Student: A tryptophan sits in a helix at this site on the target, DNA primase from Hyphomicrobiales, possibly a single domain. How does the binder, a nanobody numbered sequentially along its chain, meet it?

Target: MKRRRINFERVASAALAAAPSIVSRWLPDGRREGVEWVARNPKRGDRRHGSLKINLSTGKWADFATGDGGRDLVALAAFLFDLKQPEAAEKVAGMLGVMAYDD

Starting binder: EVQLVESGGGLVQPGRSLTLSCAASGFRLFLYWMGWYRQAPGKQRELVAAIFIRGTIYADSVKGRFTISRDNAKNSIYLQMNSLRPEDTALYYCARFDPFSLTGEYDVWGQGTQVTVSS

Predicted structure:
């Protein structure tokens, strides 16, 4: 039996098309600053300044206080919710009503 | 098994205070949005308060009187209800928000705890 392959690009592209809705749902205490969503990193302690930034045009994100980062919103989901990349892709695909797998 | 169990309801006089508790099992509560809802007889269920990792939301009718909080060590959330009024009488539910639902659905609910405010 062949292992099914996740089409990460399809899922990430679908997520990017809905990026403002998605990031505001996952990080509701953030705010839009130009092309970025700026929020506190929820996995850190009681820091009041937003160190987590997500580019809403590219989906790339980074936490400038810790050095964590990723290239798309699937990676962001994996980071925020303690998921492995394949699991995050499945969750995001289900959220958006897109197929995660080829075949 | 994922579960939410509410406690702390009861009968109290107007103007008094009550603390509701919600203990979670089977998941790490701090990774999720959590909320308190209430339903009075003959009324629709309504949001009372919600807590996400770093912020809170309150219904206008309870703002300034109720406080939602979280204790990660006890894997629990609380609702501190001050200056209680008869219109706060309801069955209070604890719920977990599904972060991957675009419709804002909650995927786990407790059984509820009754709060009755009367003279």
């Amino acid at each position: 039996m062949k292992r099914r392959r996740i089409n990460f690009e399809r899922v990430a592209s679908a997520a990017l098309a809905a990026a403002p809705s998605i990031v505001s749902r996952w990080l509701p205490d953030g705010r839009r600053e130009g092309v970025e969503w700026v929020a506190r990193n929820p996995k850190r302690g009681d820091r009041r300044h937003g160190s987590l930034k997500i580019n809403l045009s590219t989906g790339k994100w980074a936490d400038f206080a810790t050095g964590d980062g990723g290239r798309d919103l699937v990676a962001l989901a994996a980071f925020l919710f303690d998921l492995k990349q394949p699991e995050a892709a499945e969750k995001v695909a289900g959220m958006l009503g897109v197929m995660a797998y080829d075949d | 098994e994922v579960q939410l169990v509410e406690s702390g309801g009861g009968l109290v006089q107007p103007g008094r205070s009550l603390t509701l508790s919600c203990a979670a099992s089977g998941f790490r509560l701090f990774l999720y949005w959590m909320g308190w809802y209430r339903q009075a007889p003959g009324k629709q269920r309504e949001l009372v308060a919600a807590i996400f990792i770093r912020g809170t939301i309150y219904a206008d009718s309870v703002k300034g009187r109720f406080t939602i909080s979280r204790d990660n060590a006890k894997n629990s959330i609380y609702l501190q209800m001050n200056s209680l009024r008869p219109e706060d009488t309801a069955l209070y539910y604890c719920a977990r928000f599904d972060p991957f639902s675009l419709t804002g659905e909650y995927d786990v609910w407790g059984q509820g705890t009754q709060v009755t405010v009367s003279s």

Tutor: Every structure and binding outcome here is computed, and none is measured. In the binder's CDR3 loop, the P99 backbone hydrogen-bonds to that tryptophan, W26, while F100 nestles among target W26, A77, F81, L83, K91 and M95. Binder R28 forms a salt bridge with target D82. This is our working design, the basis for each substitution and comparison until something improves on it.

Student: Does R54K with L102F weaken or strengthen binding?

Tutor: It weakens predicted binding. Originally, R54 in CDR2 rests against target D29, and L102 in CDR3 against target M95. The new design has no reliable pose, so neither substitution can be singled out.

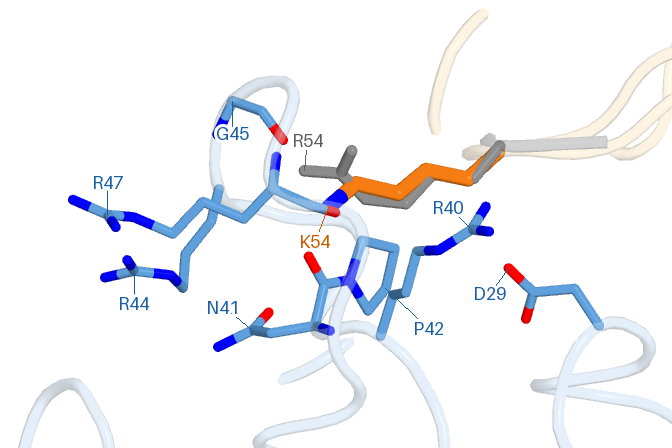
R54K overlaid on the earlier pose near target D29, P42 and R44, with the old side chain gray, the new orange and target residues blue. Only one of the repeated predictions is pictured each time, with dashes for its possible hydrogen bonds; the text follows the consensus of the predictions, so the two can differ.

Student: Say we engineer G104W into the binder. Gain, loss, or no real change?

Tutor: A predicted loss. G104 in CDR3 only grazes target R25, and with tryptophan there the binder's placement becomes uncertain.

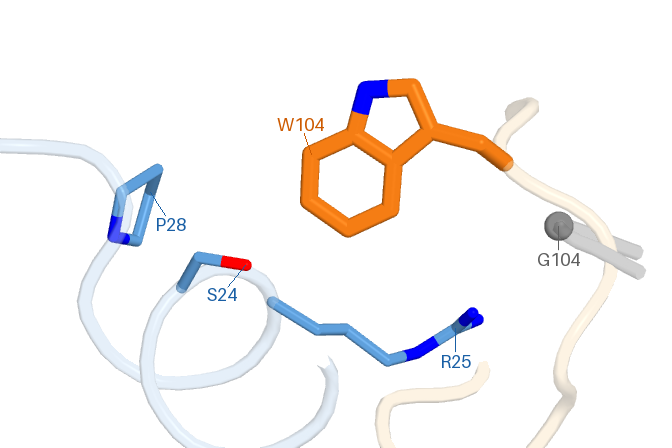
G104W beside target S24, R25 and P28.

Student: What does G104L do to complex formation?

Tutor: Complex formation is predicted to be disfavoured, again without a dependable pose. Both replacements add bulk, so this spot near target R25 may need glycine's smallness or backbone freedom.

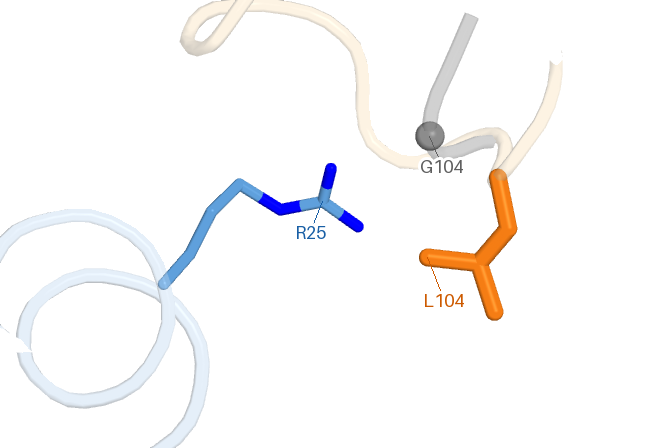
G104L beside target R25.

Student: How would R54H with F100L change engagement with the target?

Tutor: It weakens modelled engagement, leaving no trustworthy pose. R54 touches target D29, while F100 fills the hydrophobic patch around target W26 and F81. Leucine may fill it less well, though the pairing leaves that unproven.

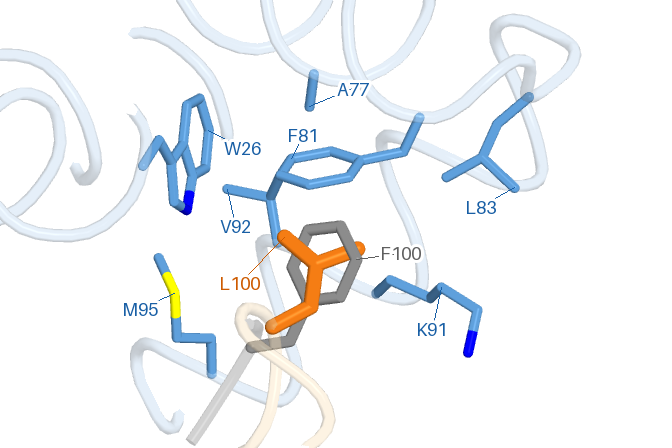
F100L among target W26, F81, L83 and M95.

Student: How does R54E affect the favourability of binding?

Tutor: It is essentially unaffected in the prediction, so we keep the starting design. E54 loses the contact with target D29 and finds no stable replacement, suggesting that contact matters little.

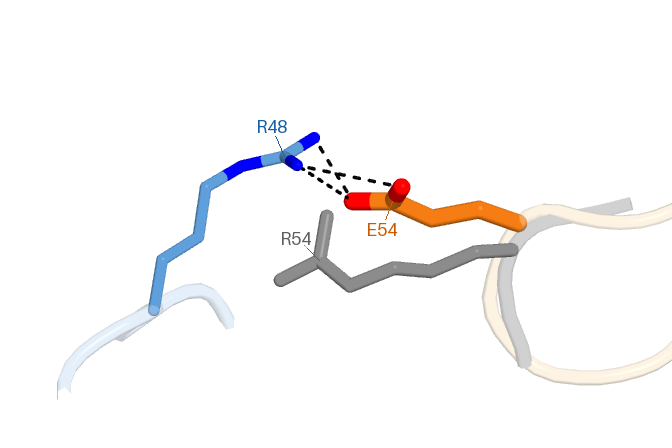
R54E near target R48, with the old binder overlaid on the new pose.

Student: Does G55Q leave binding intact?

Tutor: Yes, and it is predicted to improve it. G55 in CDR2 has no lasting contact, whereas glutamine reaches target P42. The pose shifts: binder W33 hydrogen-bonds to the target's W26 backbone, and binder F52 meets target P42 and F81. The longer side chain may help seat its neighbours. G55Q enters the working design.

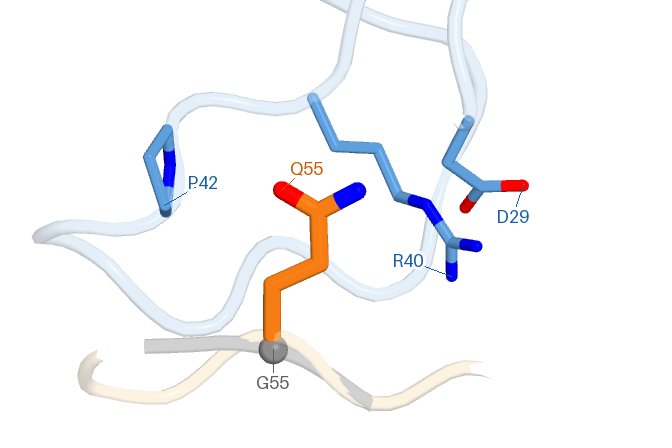
G55Q near target D29, R40 and P42, with the old binder overlaid on the new pose.

Student: Does W33F with P99D weaken or strengthen binding?

Tutor: It greatly weakens predicted binding, and no credible pose remains. Phenylalanine lacks the ring NH that W33, in CDR1, offers the target's W26 backbone. Aspartate puts a charge where P99 lies against target F81. Either could be costly.

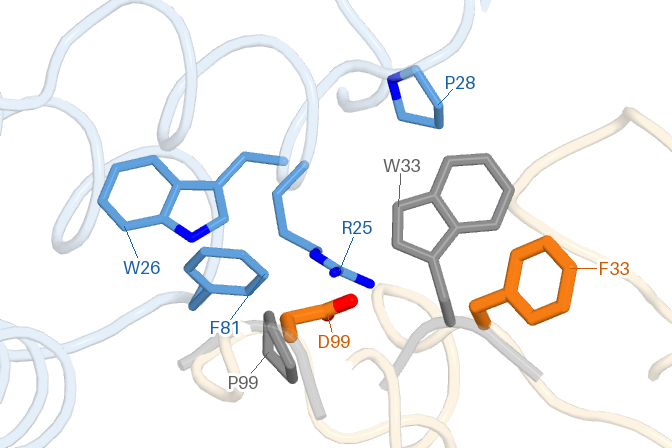
W33F and P99D with target R25, W26, P28 and F81.

Student: Say we introduce I57V and F100M. Gain, loss, or no real change?

Tutor: A large predicted loss, with the pose unresolved. I57 in CDR2 merely brushes target P28 and D29, so I suspect the removal of the F100 ring from target W26 and F81, although this design doesn't isolate it.

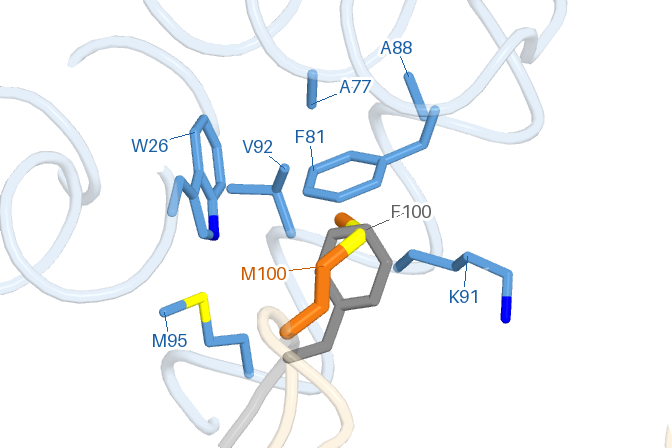
F100M among target W26, F81, K91 and M95.

Student: What is the outlook for complex formation with S101H?

Tutor: It is predicted to be about the same, so S101 stays. This CDR3 position hydrogen-bonds to target R25 through its backbone, which histidine also does.

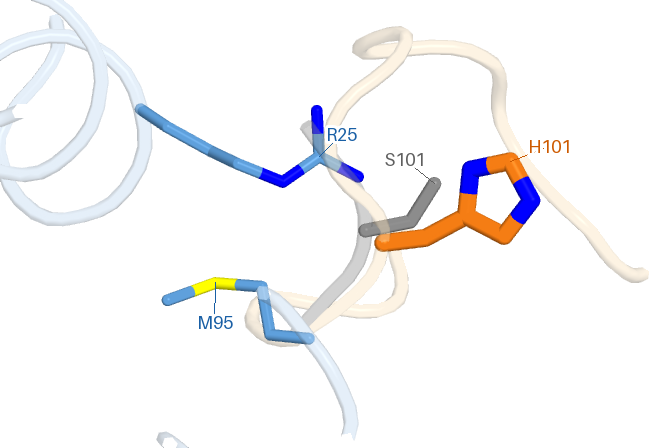
S101H beside target R25 and M95.

Student: How would I53E with P99A change engagement?

Tutor: It weakens computed engagement. A99 keeps proline's contacts with target W26 and F81. In CDR2, I53 lies against target P42 and K43; E53 keeps P42 but sits near target D29, where like charges may repel. The pose shifts, gaining the salt bridge from binder R28 to target D82 but losing the hydrogen bonds from binder W33 and R54 to target W26 and P42.

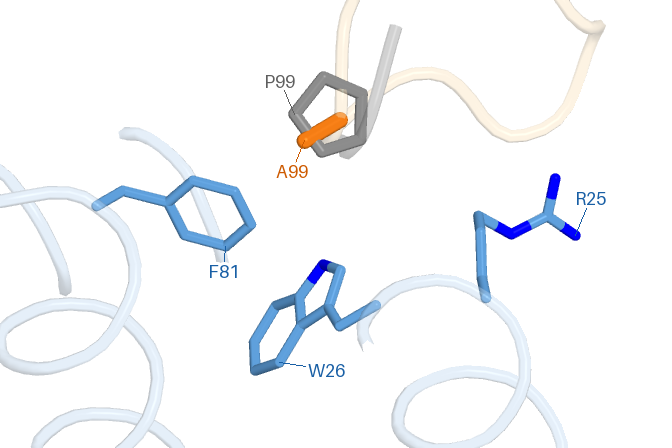
P99A with target R25, W26 and F81.

Student: How does F97Y affect the favourability of binding?

Tutor: It goes down in the prediction. Either ring at this CDR3 position leans on target R25, so the contacts don't explain the drop.

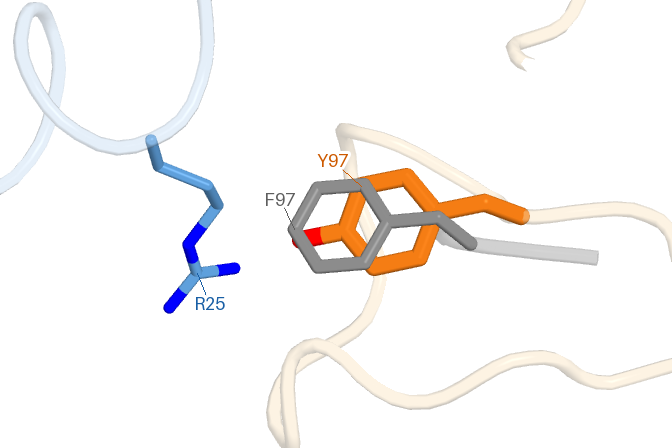
F97Y beside target R25.

Student: Does D98V with P99D leave binding intact?

Tutor: No, it is predicted to impair binding severely, with no reliable pose. D98 only skims target R25, while P99 contacts target W26 and F81. Both designs containing P99D fare very poorly, hinting that this aromatic surface disfavours a charge, though neither isolates it.

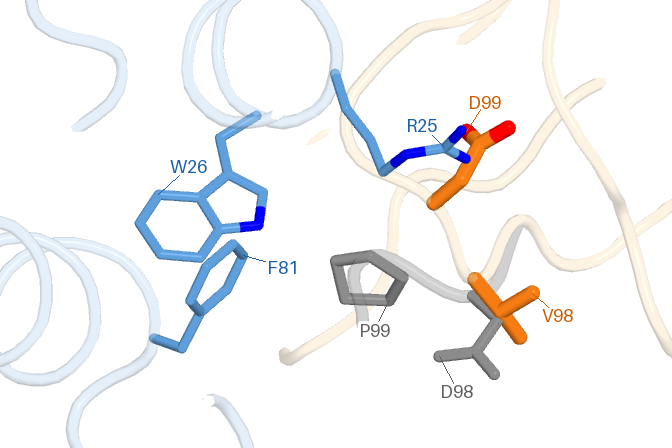
D98V and P99D overlaid on the earlier pose, near target R25, W26 and F81.

Student: Does I53G with R54I weaken or strengthen binding?

Tutor: Neither; predicted binding is steady, and the working design stands. G53 gives up target P42 and K43, while I54 loses the backbone bond to target P42 and just grazes R40. In the shifted pose, binder F30 reaches target P42 and binder R28 pairs with target D82, perhaps compensating.

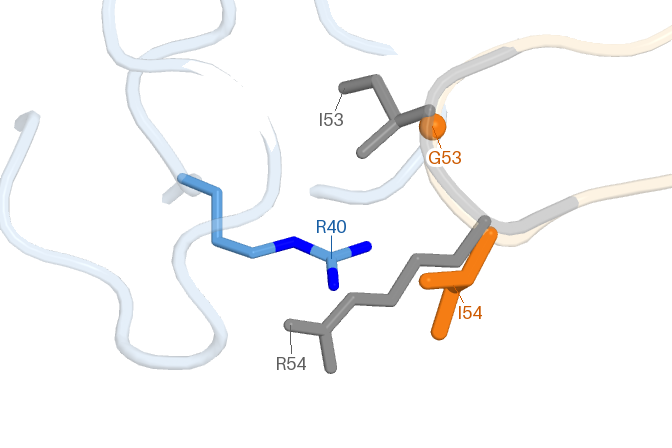
I53G and R54I near target R40, with the old binder overlaid on the new pose.

Student: Say we make I57Y and L102W. Gain, loss, or no real change?

Tutor: No real change is predicted, so neither is kept. Y57 loses isoleucine's faint contacts. Like leucine, W102 touches target M95, and it adds packing against target S21 and I22. But the pose shifts, costing binder W33 its hydrogen bond and F52 its packing, which may cancel the benefit.

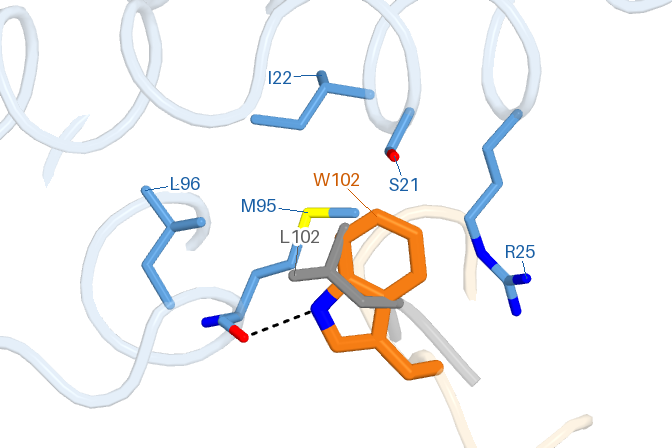
L102W among target S21, I22, R25 and M95.

Student: What do P99Y and L102I do to complex formation?

Tutor: It is predicted to be strongly disfavoured. The P99 and L102 backbones hydrogen-bond to target W26 and R25 respectively. A bulky ring or a branch close to the backbone might distort that stretch, but there is no dependable pose to check.

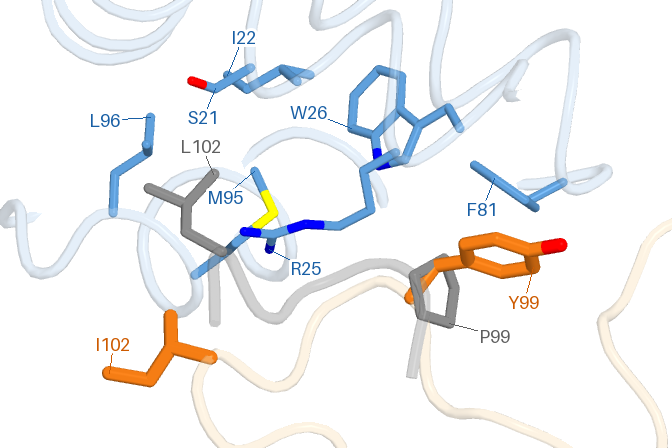
P99Y and L102I with target R25, W26, F81 and M95.

Student: How would F97W with S101T change engagement?

Tutor: It leaves modelled engagement about unchanged, and neither is carried forward. W97 rests on target R25 as phenylalanine does. T101 keeps the backbone bond to that arginine and adds another hydrogen bond, without evident net benefit.

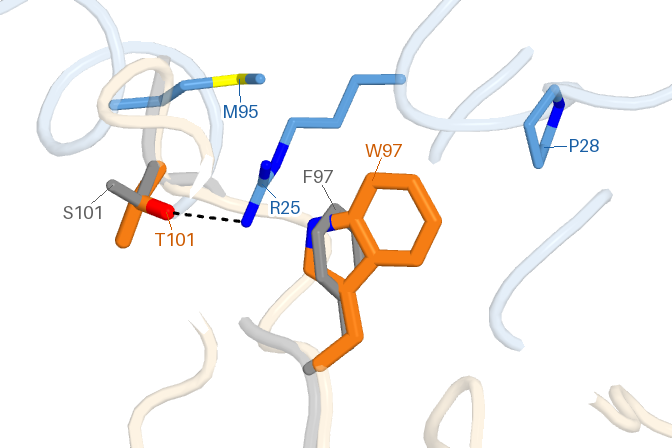
F97W and S101T near target R25, P28 and M95.

Student: How do F52M and F97Q affect the favourability of binding?

Tutor: It goes up in the prediction, and both join the working design. M52 in CDR2 keeps target F81 but releases P42, and Q97 lets go of target R25. Binder L31 now reaches target F81, binder R54 packs against target P42, and binder W33 switches its hydrogen bond from the target's W26 backbone to that of R25. Flexible side chains may let the loops settle better, but neither substitution earns the credit alone.

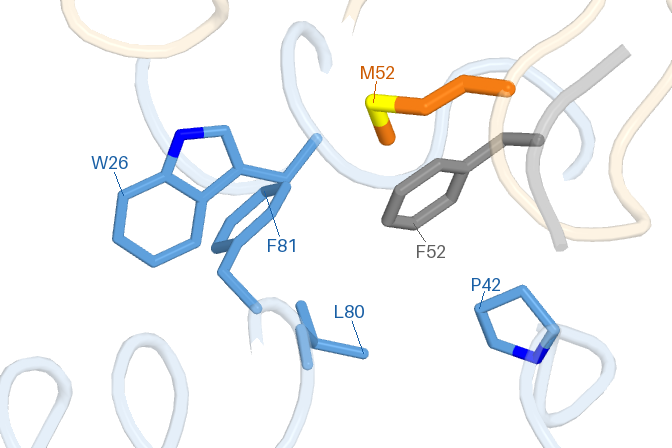
F52M among target W26, P42, L80 and F81.

Student: Does I53L with P99V leave binding intact?

Tutor: Yes, and predicted binding improves greatly, so both are kept. L53 retains target P42 but not K43, and V99 preserves proline's contacts with target W26 and F81. Binder F30 gains target F81 and D82, while binder R54 leaves target G45. Compact, nonpolar valine plausibly suits the aromatic surface, but its effect isn't isolated, and these modest changes don't fully explain so large a gain.

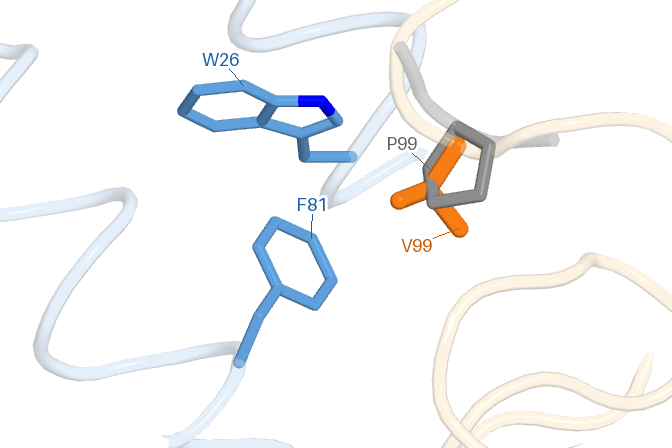
P99V beside target W26 and F81.

Student: Which design is best overall?

Tutor: The one carrying F52M, I53L, G55Q, F97Q and P99V. It has a confidently modelled interface and is predicted to bind far better than the start.

Final binder: EVQLVESGGGLVQPGRSLTLSCAASGFRLFLYWMGWYRQAPGKQRELVAAIMLRQTIYADSVKGRFTISRDNAKNSIYLQMNSLRPEDTALYYCARQDVFSLTGEYDVWGQGTQVTVSS

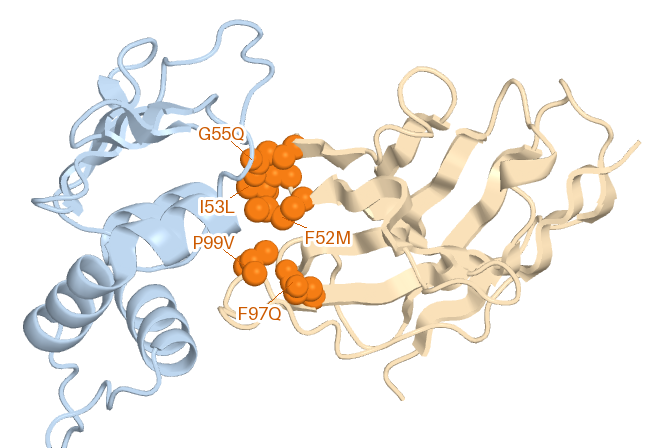
The final complex, with the target pale blue, the binder pale orange and side chains that differ from the start as orange spheres.

Student: So what does this target want from a binder?

Tutor: The predictions favour nonpolar cover for target W26, F81 and M95. In the binder, that means aromatic F100, compact V99 and hydrophobic L102, supported by F30, L31 and M52. They also favour hydrogen bonds to target R25 and W26, from binder W33 and Q55 and the backbone at 99 and 102. Binder L53, R54 and Q55 gather around target P42, with glutamine at 55 the only gain isolated by a single substitution.

Binder positions 54 and 101 tolerate some variety. The predictions argue against bulk at 104 and tyrosine at 97 and, less certainly because the substitutions come in pairs, against losing the ring at 100, aspartate or tyrosine at 99, and a negative charge at 53.